Interviewer: The target is a DNA-binding protein from Actinomycetes: MTTTVIARKWHTTAEVAQMLGYGLSKTKMLVLTGEIRSIKDGRNRRILPRWVDEYVERLAREAEEQWSA

The starting design is a 92-residue minibinder: MSEDDREFLRLLEADVYEEVLEFRRSGRKPLSRREERLVREFLEALRSGRGSLRELVRLFLDIFREYARNRGPAARRNAAIFERLARRILSR

Structure prediction before any mutation:
């Protein structure tokens, strides 16, 4: 199975926004504050795919906790 | 105020335009009078340069809480995202 995104080792903030269905400003805020982990490379941010996954998993877990309350 | 803080404030302003005012894309008007007051307070505080980061984040969050109260599940999910963001900022 070759469905992985193997052409890129890092995502940009804009790509992450597209992946999440968020606006760019919201995504930039999440990256800048560390809600989505990143490495700063000069003016740019680089995000590993698994760091986006970690963010999504955290959101899902917190949503499930709110539903159970 | 650090350069990262100034960039963050610019992003807050941009997000209010993109997600609350949306006057360019959705034509989603009108805002309630309370929403309008909150947006105005936020933008005035930001423009004056006098609000602390903490104060500006609180005003921003107030906008999205009020917006979510007046809209559906997508707005509530969005407000929850900003509540987590605000907790991170306000705990510093």
């Amino acid at each position: 199975m070759t469905t992985t995104v193997i052409a890129r080792k890092w995502h940009t903030t804009a790509e992450v926004a597209q992946m999440l269905g968020y606006g760019l400003s919201k995504t930039k805020m999440l990256v800048l504050t560390g809600e989505i982990r990143s490495i700063k490379d000069g003016r740019n941010r680089r995000i590993l795919p698994r760091w986006v996954d970690e963010y999504v998993e955290r959101l899902a877990r917190e949503a499930e906790e709110q539903w159970s309350a | 105020m650090s350069e990262d803080d100034r960039e963050f404030l610019r992003l807050l302003e941009a997000d209010v335009y993109e997600e609350v005012l949306e006057f360019r894309r959705s034509g989603r008007k009108p805002l309630s009078r309370r929403e309008e007051r909150l947006v105005r307070e936020f933008l005035e505080a930001l423009r004056s340069g006098r609000g602390s980061l903490r104060e500006l984040v609180r005003l921003f969050l107030d906008i999205f809480r009020e917006y979510a109260r007046n809209r559906g599940p997508a707005a509530r999910r969005n407000a929850a995202i900003f509540e987590r963001l605000a907790r991170r900022i306000l705990s510093r």

How does it sit on the target?

Designer: It uses helices 1 and 4. Binder F8, L11, L12, F82 and L85 gather around target M29, on a largely nonpolar patch that includes L30, L32 and T33. Binder E19, R84 and R88 form salt bridges with target K26, E62 and E35, respectively. None of these binders has been made or assayed; all structures and binding effects are predictions.

Interviewer: Each variant is compared with the best design so far, the reference. What does I81V do, where isoleucine rests against target Y22 and K26?

Designer: Predicted binding is reduced. No reliable pose emerges, but valine may be too short to fill that space.

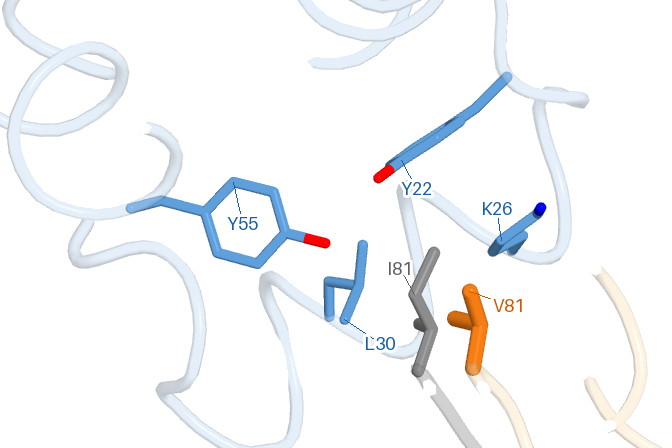
I81V with target Y22, K26, L30 and Y55; the old side chain is gray, the new one orange and target residues blue. Each close-up shows one of several predicted models, with close polar atoms joined by dashes; the text follows the consensus of the predictions, so the two can differ.

Interviewer: Binder A14 only grazes target S25. What about A14R?

Designer: It greatly reduces predicted binding and leaves the placement uncertain. There may be too little room here for arginine.

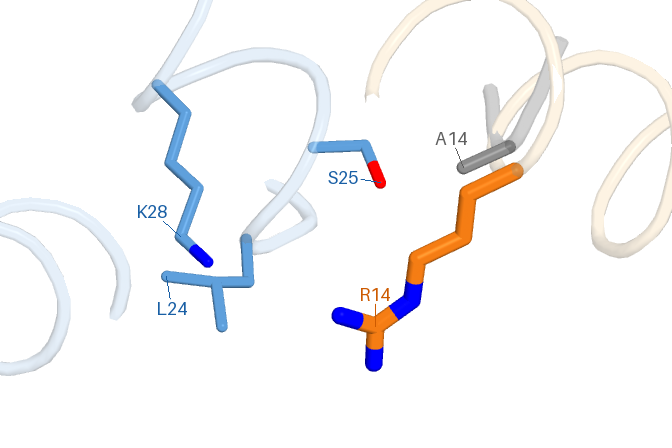
A14R beside target L24, S25 and K28.

Interviewer: And L85N, at a leucine touching target M29, L30 and T33?

Designer: Predicted binding is sharply reduced, with no dependable pose. Burying a polar amide against this patch is probably costly.

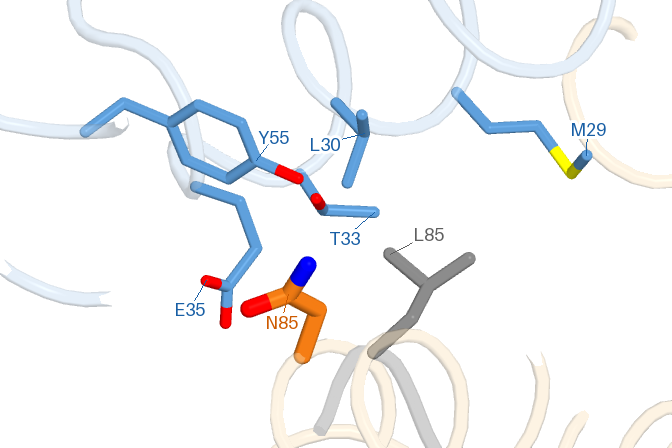
L85N on the reference pose, near target M29, L30 and T33.

Interviewer: Binder L11 lies against target K28 and M29. How does L11P fare?

Designer: Its predicted binding is much reduced, and the complex is unresolved. Proline likely both removes packing and disturbs helix 1.

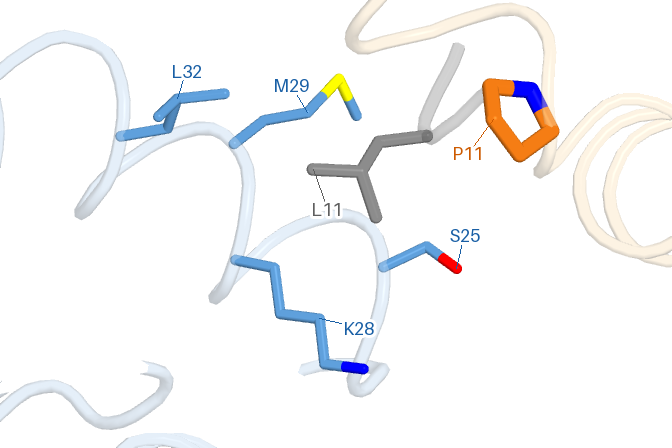
L11P on the reference pose, near target K28 and M29.

Interviewer: What about D4L, where aspartate touches target L32?

Designer: Predicted binding is improved, and this variant becomes the reference. Binder L4 still meets target L32, while binder D15 gains a hydrogen bond to target S25. A leucine presumably suits that nonpolar neighbor better than a charged group does.

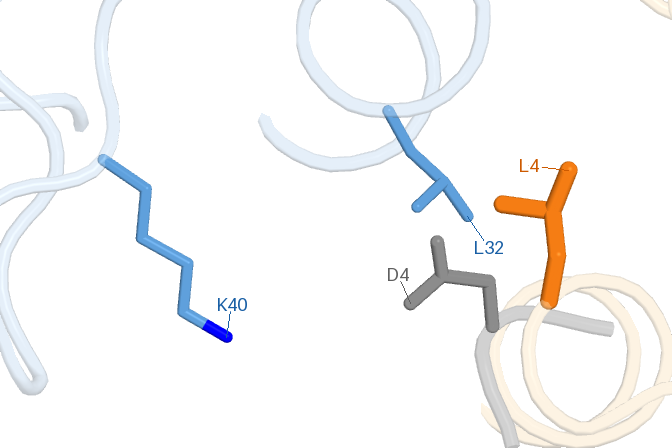
D4L with target L32 and K40.

Interviewer: Binder F8 spans target M29, L32 and T33. What happens with F8V?

Designer: The mutation strongly reduces predicted binding. Its contacts are uncertain, but short, branched valine probably cannot reach across the patch.

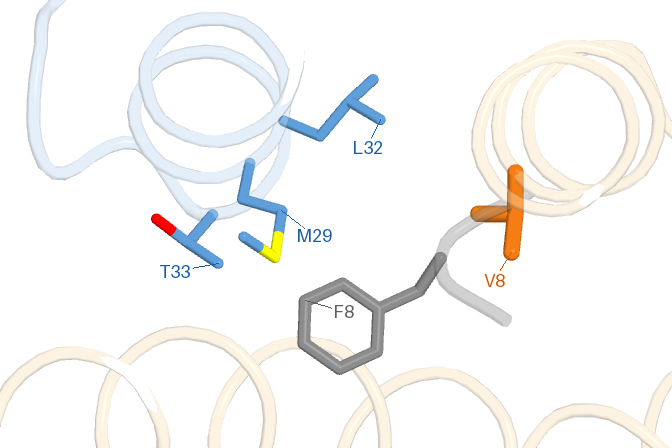
F8V facing target M29, L32 and T33.

Interviewer: And F82A, where the ring leans on target K26 and M29?

Designer: Predicted binding is greatly reduced, without a trustworthy pose. Alanine likely gives up the ring's packing and offers nothing in exchange.

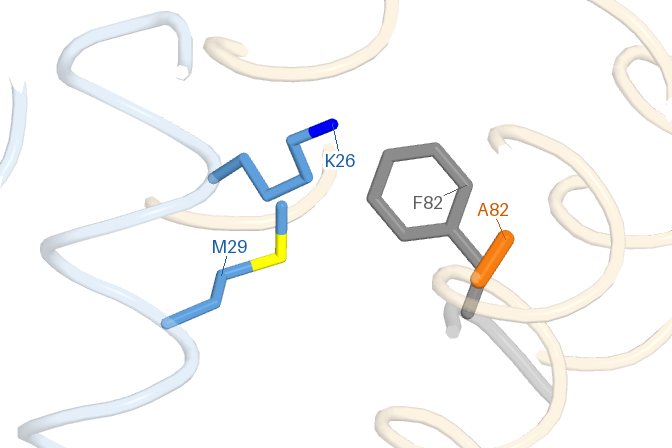
F82A on the reference pose, near target K26 and M29.

Interviewer: In this reference, binder I81 contacts target Y22. What does I81L do?

Designer: It leaves predicted binding much reduced and the pose unsettled. The two side chains are the same size, so the position of the branch may matter.

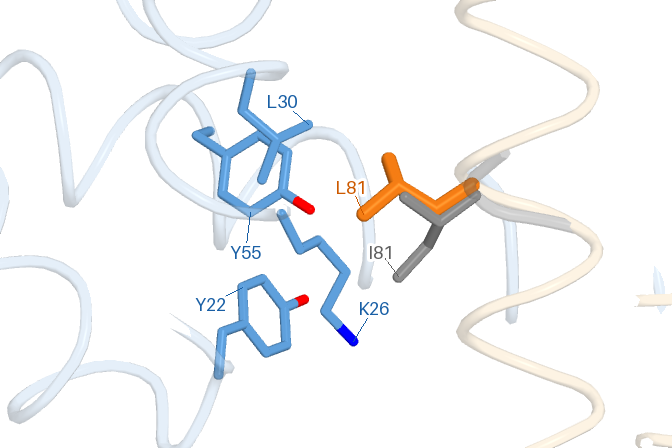
I81L on the reference pose, near target Y22, K26 and L30.

Interviewer: Binder E19 now just brushes target K26. What about E19P?

Designer: Predicted binding is heavily reduced, with no clear placement. Proline lacks the backbone hydrogen that a helix relies on, so the damage may be to helix 1 itself.

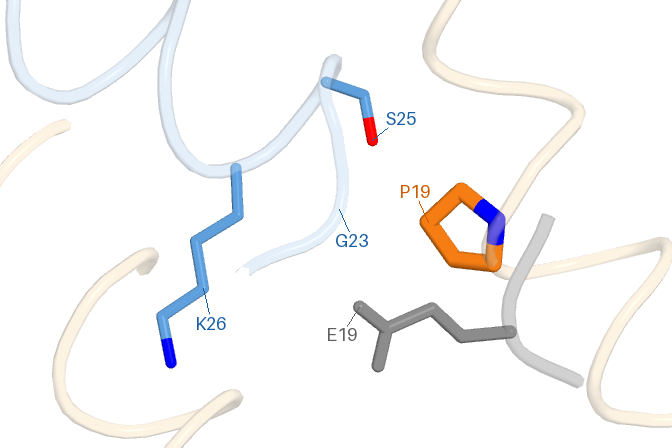
E19P beside target G23, S25 and K26.

Interviewer: How about F82S, replacing the ring that touches target K26 and M29?

Designer: This improves predicted binding, making D4L+F82S the reference. Binder S82 hydrogen-bonds to target K26. Binder D15 trades its bond to target S25 for a salt bridge with that lysine, and binder E19 bonds to the backbone of target G23. Some packing is lost elsewhere, but the hydroxyl, which alanine lacks, plausibly compensates by giving the lysine a polar partner.

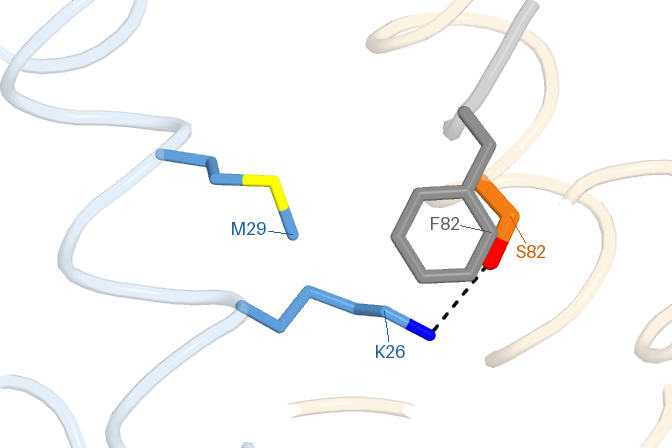
F82S with target K26 and M29.

Interviewer: Binder E7 sits against target L32. What follows from E7Y?

Designer: Predicted binding is greatly reduced. Tyrosine keeps that contact, but binder L4 loses it, and binder N78 leaves target K26. The ring may crowd its neighbor out, outweighing new contacts from binder E18 to target L24 and S25.

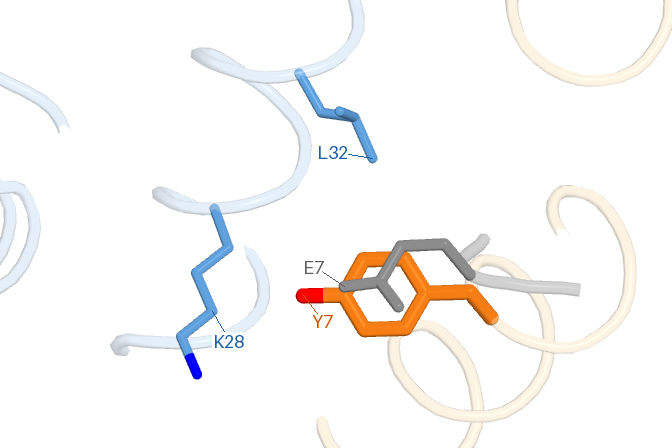
E7Y near target K28 and L32.

Interviewer: And F8M, where phenylalanine now touches target L32 and T33?

Designer: Predicted binding is essentially unchanged, so the reference keeps F8. Methionine contacts target M29 and L32, suggesting that a long nonpolar chain can stand in for the ring where valine cannot.

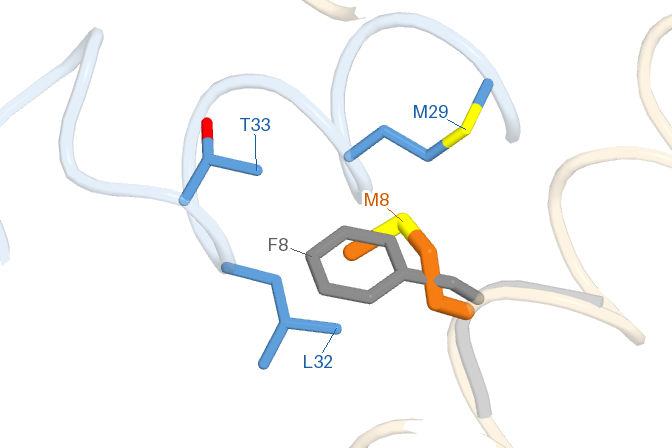
F8M facing target M29, L32 and T33.

Interviewer: Binder I81 now nestles among target Y22, K26 and L30. What about I81K?

Designer: Predicted binding is severely reduced, and no pose is reliable. The mutation would put a positive charge in a mostly nonpolar site beside the target's own lysine, a likely penalty.

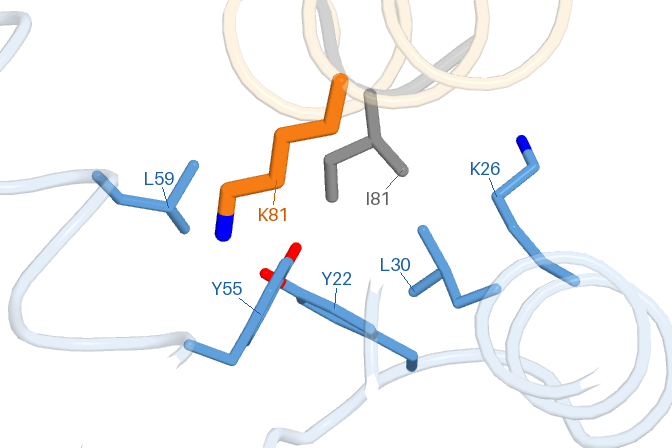
I81K on the reference pose, near target Y22, K26 and L30.

Interviewer: Binder R88 touches target T33 and forms a salt bridge with target E35. What does R88E do?

Designer: Reversing the charge greatly reduces predicted binding. Glutamate still touches target T33 but sits close to the negative E35, which probably repels it. Binder D15 and N78 also lose their polar bonds to target K26.

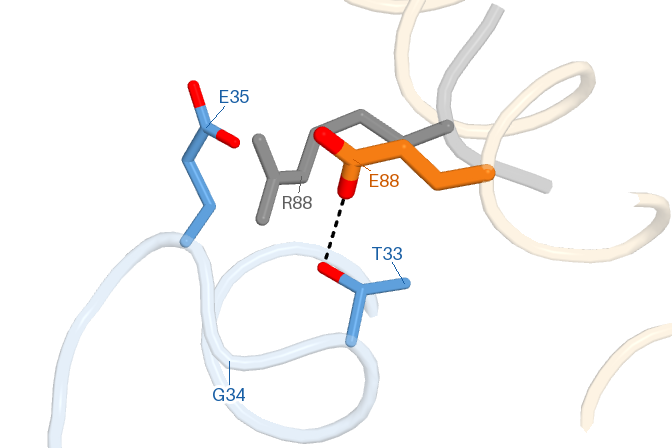
R88E with target T33, G34 and E35.

Interviewer: What about D15W, where aspartate pairs with target K26 and touches target M29?

Designer: Predicted binding is strongly reduced. Tryptophan rests against the lysine but cannot form the salt bridge, and extra packing elsewhere apparently fails to make up for it.

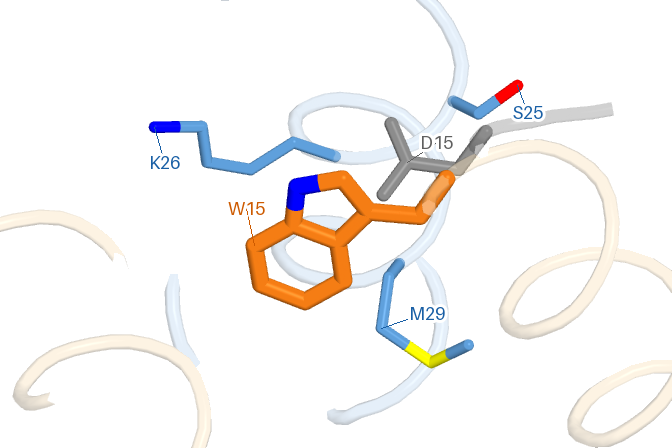
D15W beside target S25, K26 and M29.

Interviewer: Binder L85 currently meets target K26, M29 and L30. How does L85A fare?

Designer: It shows much reduced predicted binding. Of those three, alanine reaches only M29. Together with L85N, this suggests that the site needs bulk as well as nonpolar character.

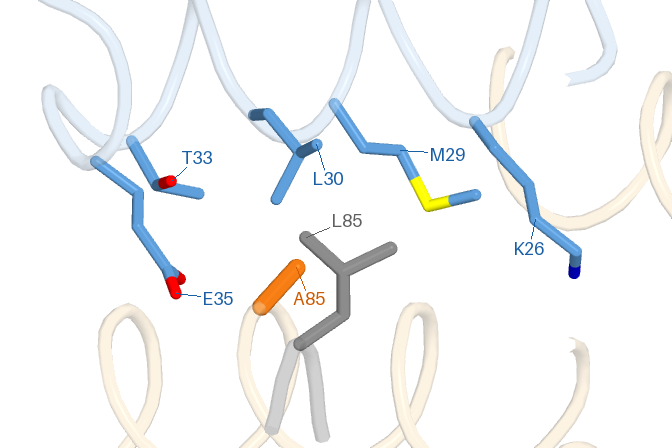
L85A near target K26, M29 and L30.

Interviewer: And L11T, where leucine lies along target S25, K28 and M29?

Designer: Predicted binding is sharply reduced. Threonine touches the same three residues, so those contacts do not explain it, though binder E19 loses its bond to target G23. A smaller, more polar side chain may pack less well or weaken the helix.

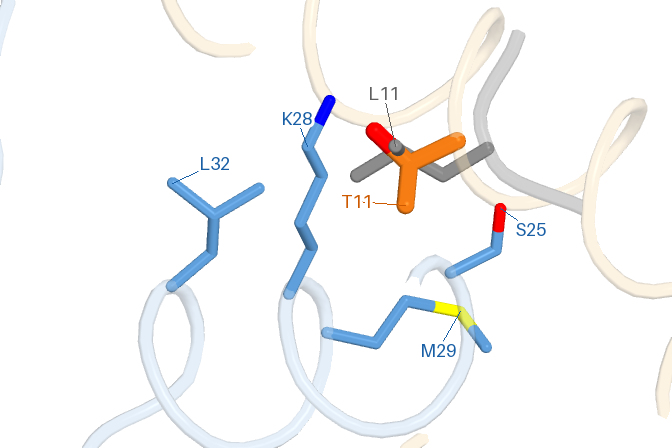
L11T with target S25, K28, M29 and L32.

Interviewer: What does L11N do at that same leucine?

Designer: It too greatly reduces predicted binding, here without a credible pose. Proline, threonine and asparagine are all less hydrophobic and less suited to a helix than leucine, and either property could be responsible.

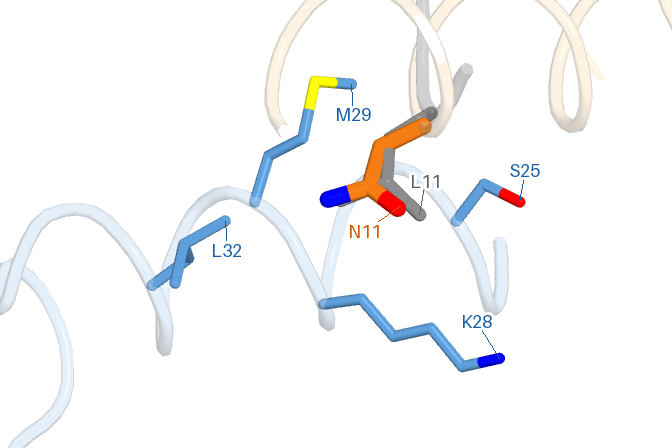
L11N on the reference pose, near target S25, K28 and M29.

Interviewer: On binder helix 3, F64 makes only slight contact with target K26. What about F64Q?

Designer: Predicted binding is improved, and the mutation joins the reference. Glutamine hydrogen-bonds to target K26, probably serving its charged tip better than a ring can. Binder R77 gains a bond to the backbone of target G21, and binder E18 settles against target S25, although binder E19 and N78 each lose a hydrogen bond.

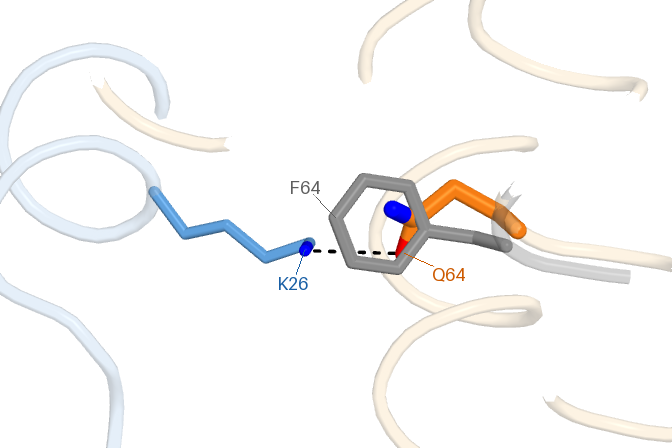
F64Q with target K26.

Interviewer: Where does that leave the design?

Designer: The best overall is D4L+F82S+F64Q, with predicted binding greatly improved over the start and a confidently modelled interface: MSELDREFLRLLEADVYEEVLEFRRSGRKPLSRREERLVREFLEALRSGRGSLRELVRLFLDIQREYARNRGPAARRNAAISERLARRILSR

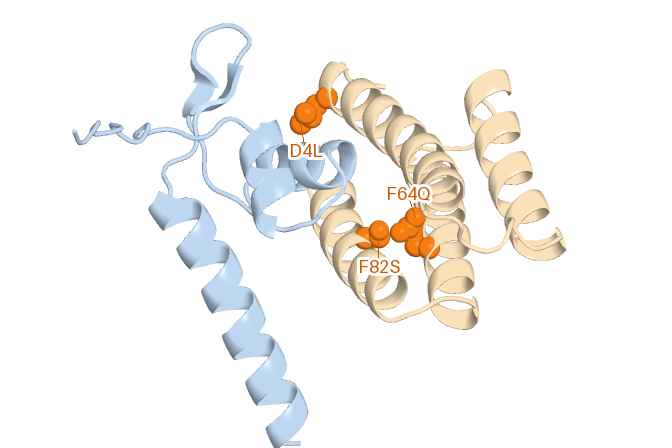
The final complex, with the target pale blue, the binder pale orange and the side chains of D4L+F82S+F64Q as orange spheres.

Interviewer: What does this target want from a binder?

Designer: The predictions favor nonpolar cover over target Y22, M29, L30 and L32. On the binder, that means leucine at 4, 11 and 85, phenylalanine or methionine at 8, and isoleucine at 81, where even close relatives fall short.

They also favor polar partners around target K26: binder D15 and E19 for salt bridges, glutamine at 64 for a hydrogen bond, and serine at 82, although the serine's own bond is absent from the final model. Binder R88 supplies a positive charge opposite target E35.

They disfavor proline in helix 1, short or polar replacements at the binder's nonpolar positions, a negative charge at 88, and bulky substitutions such as tyrosine at 7, arginine at 14 or tryptophan at 15.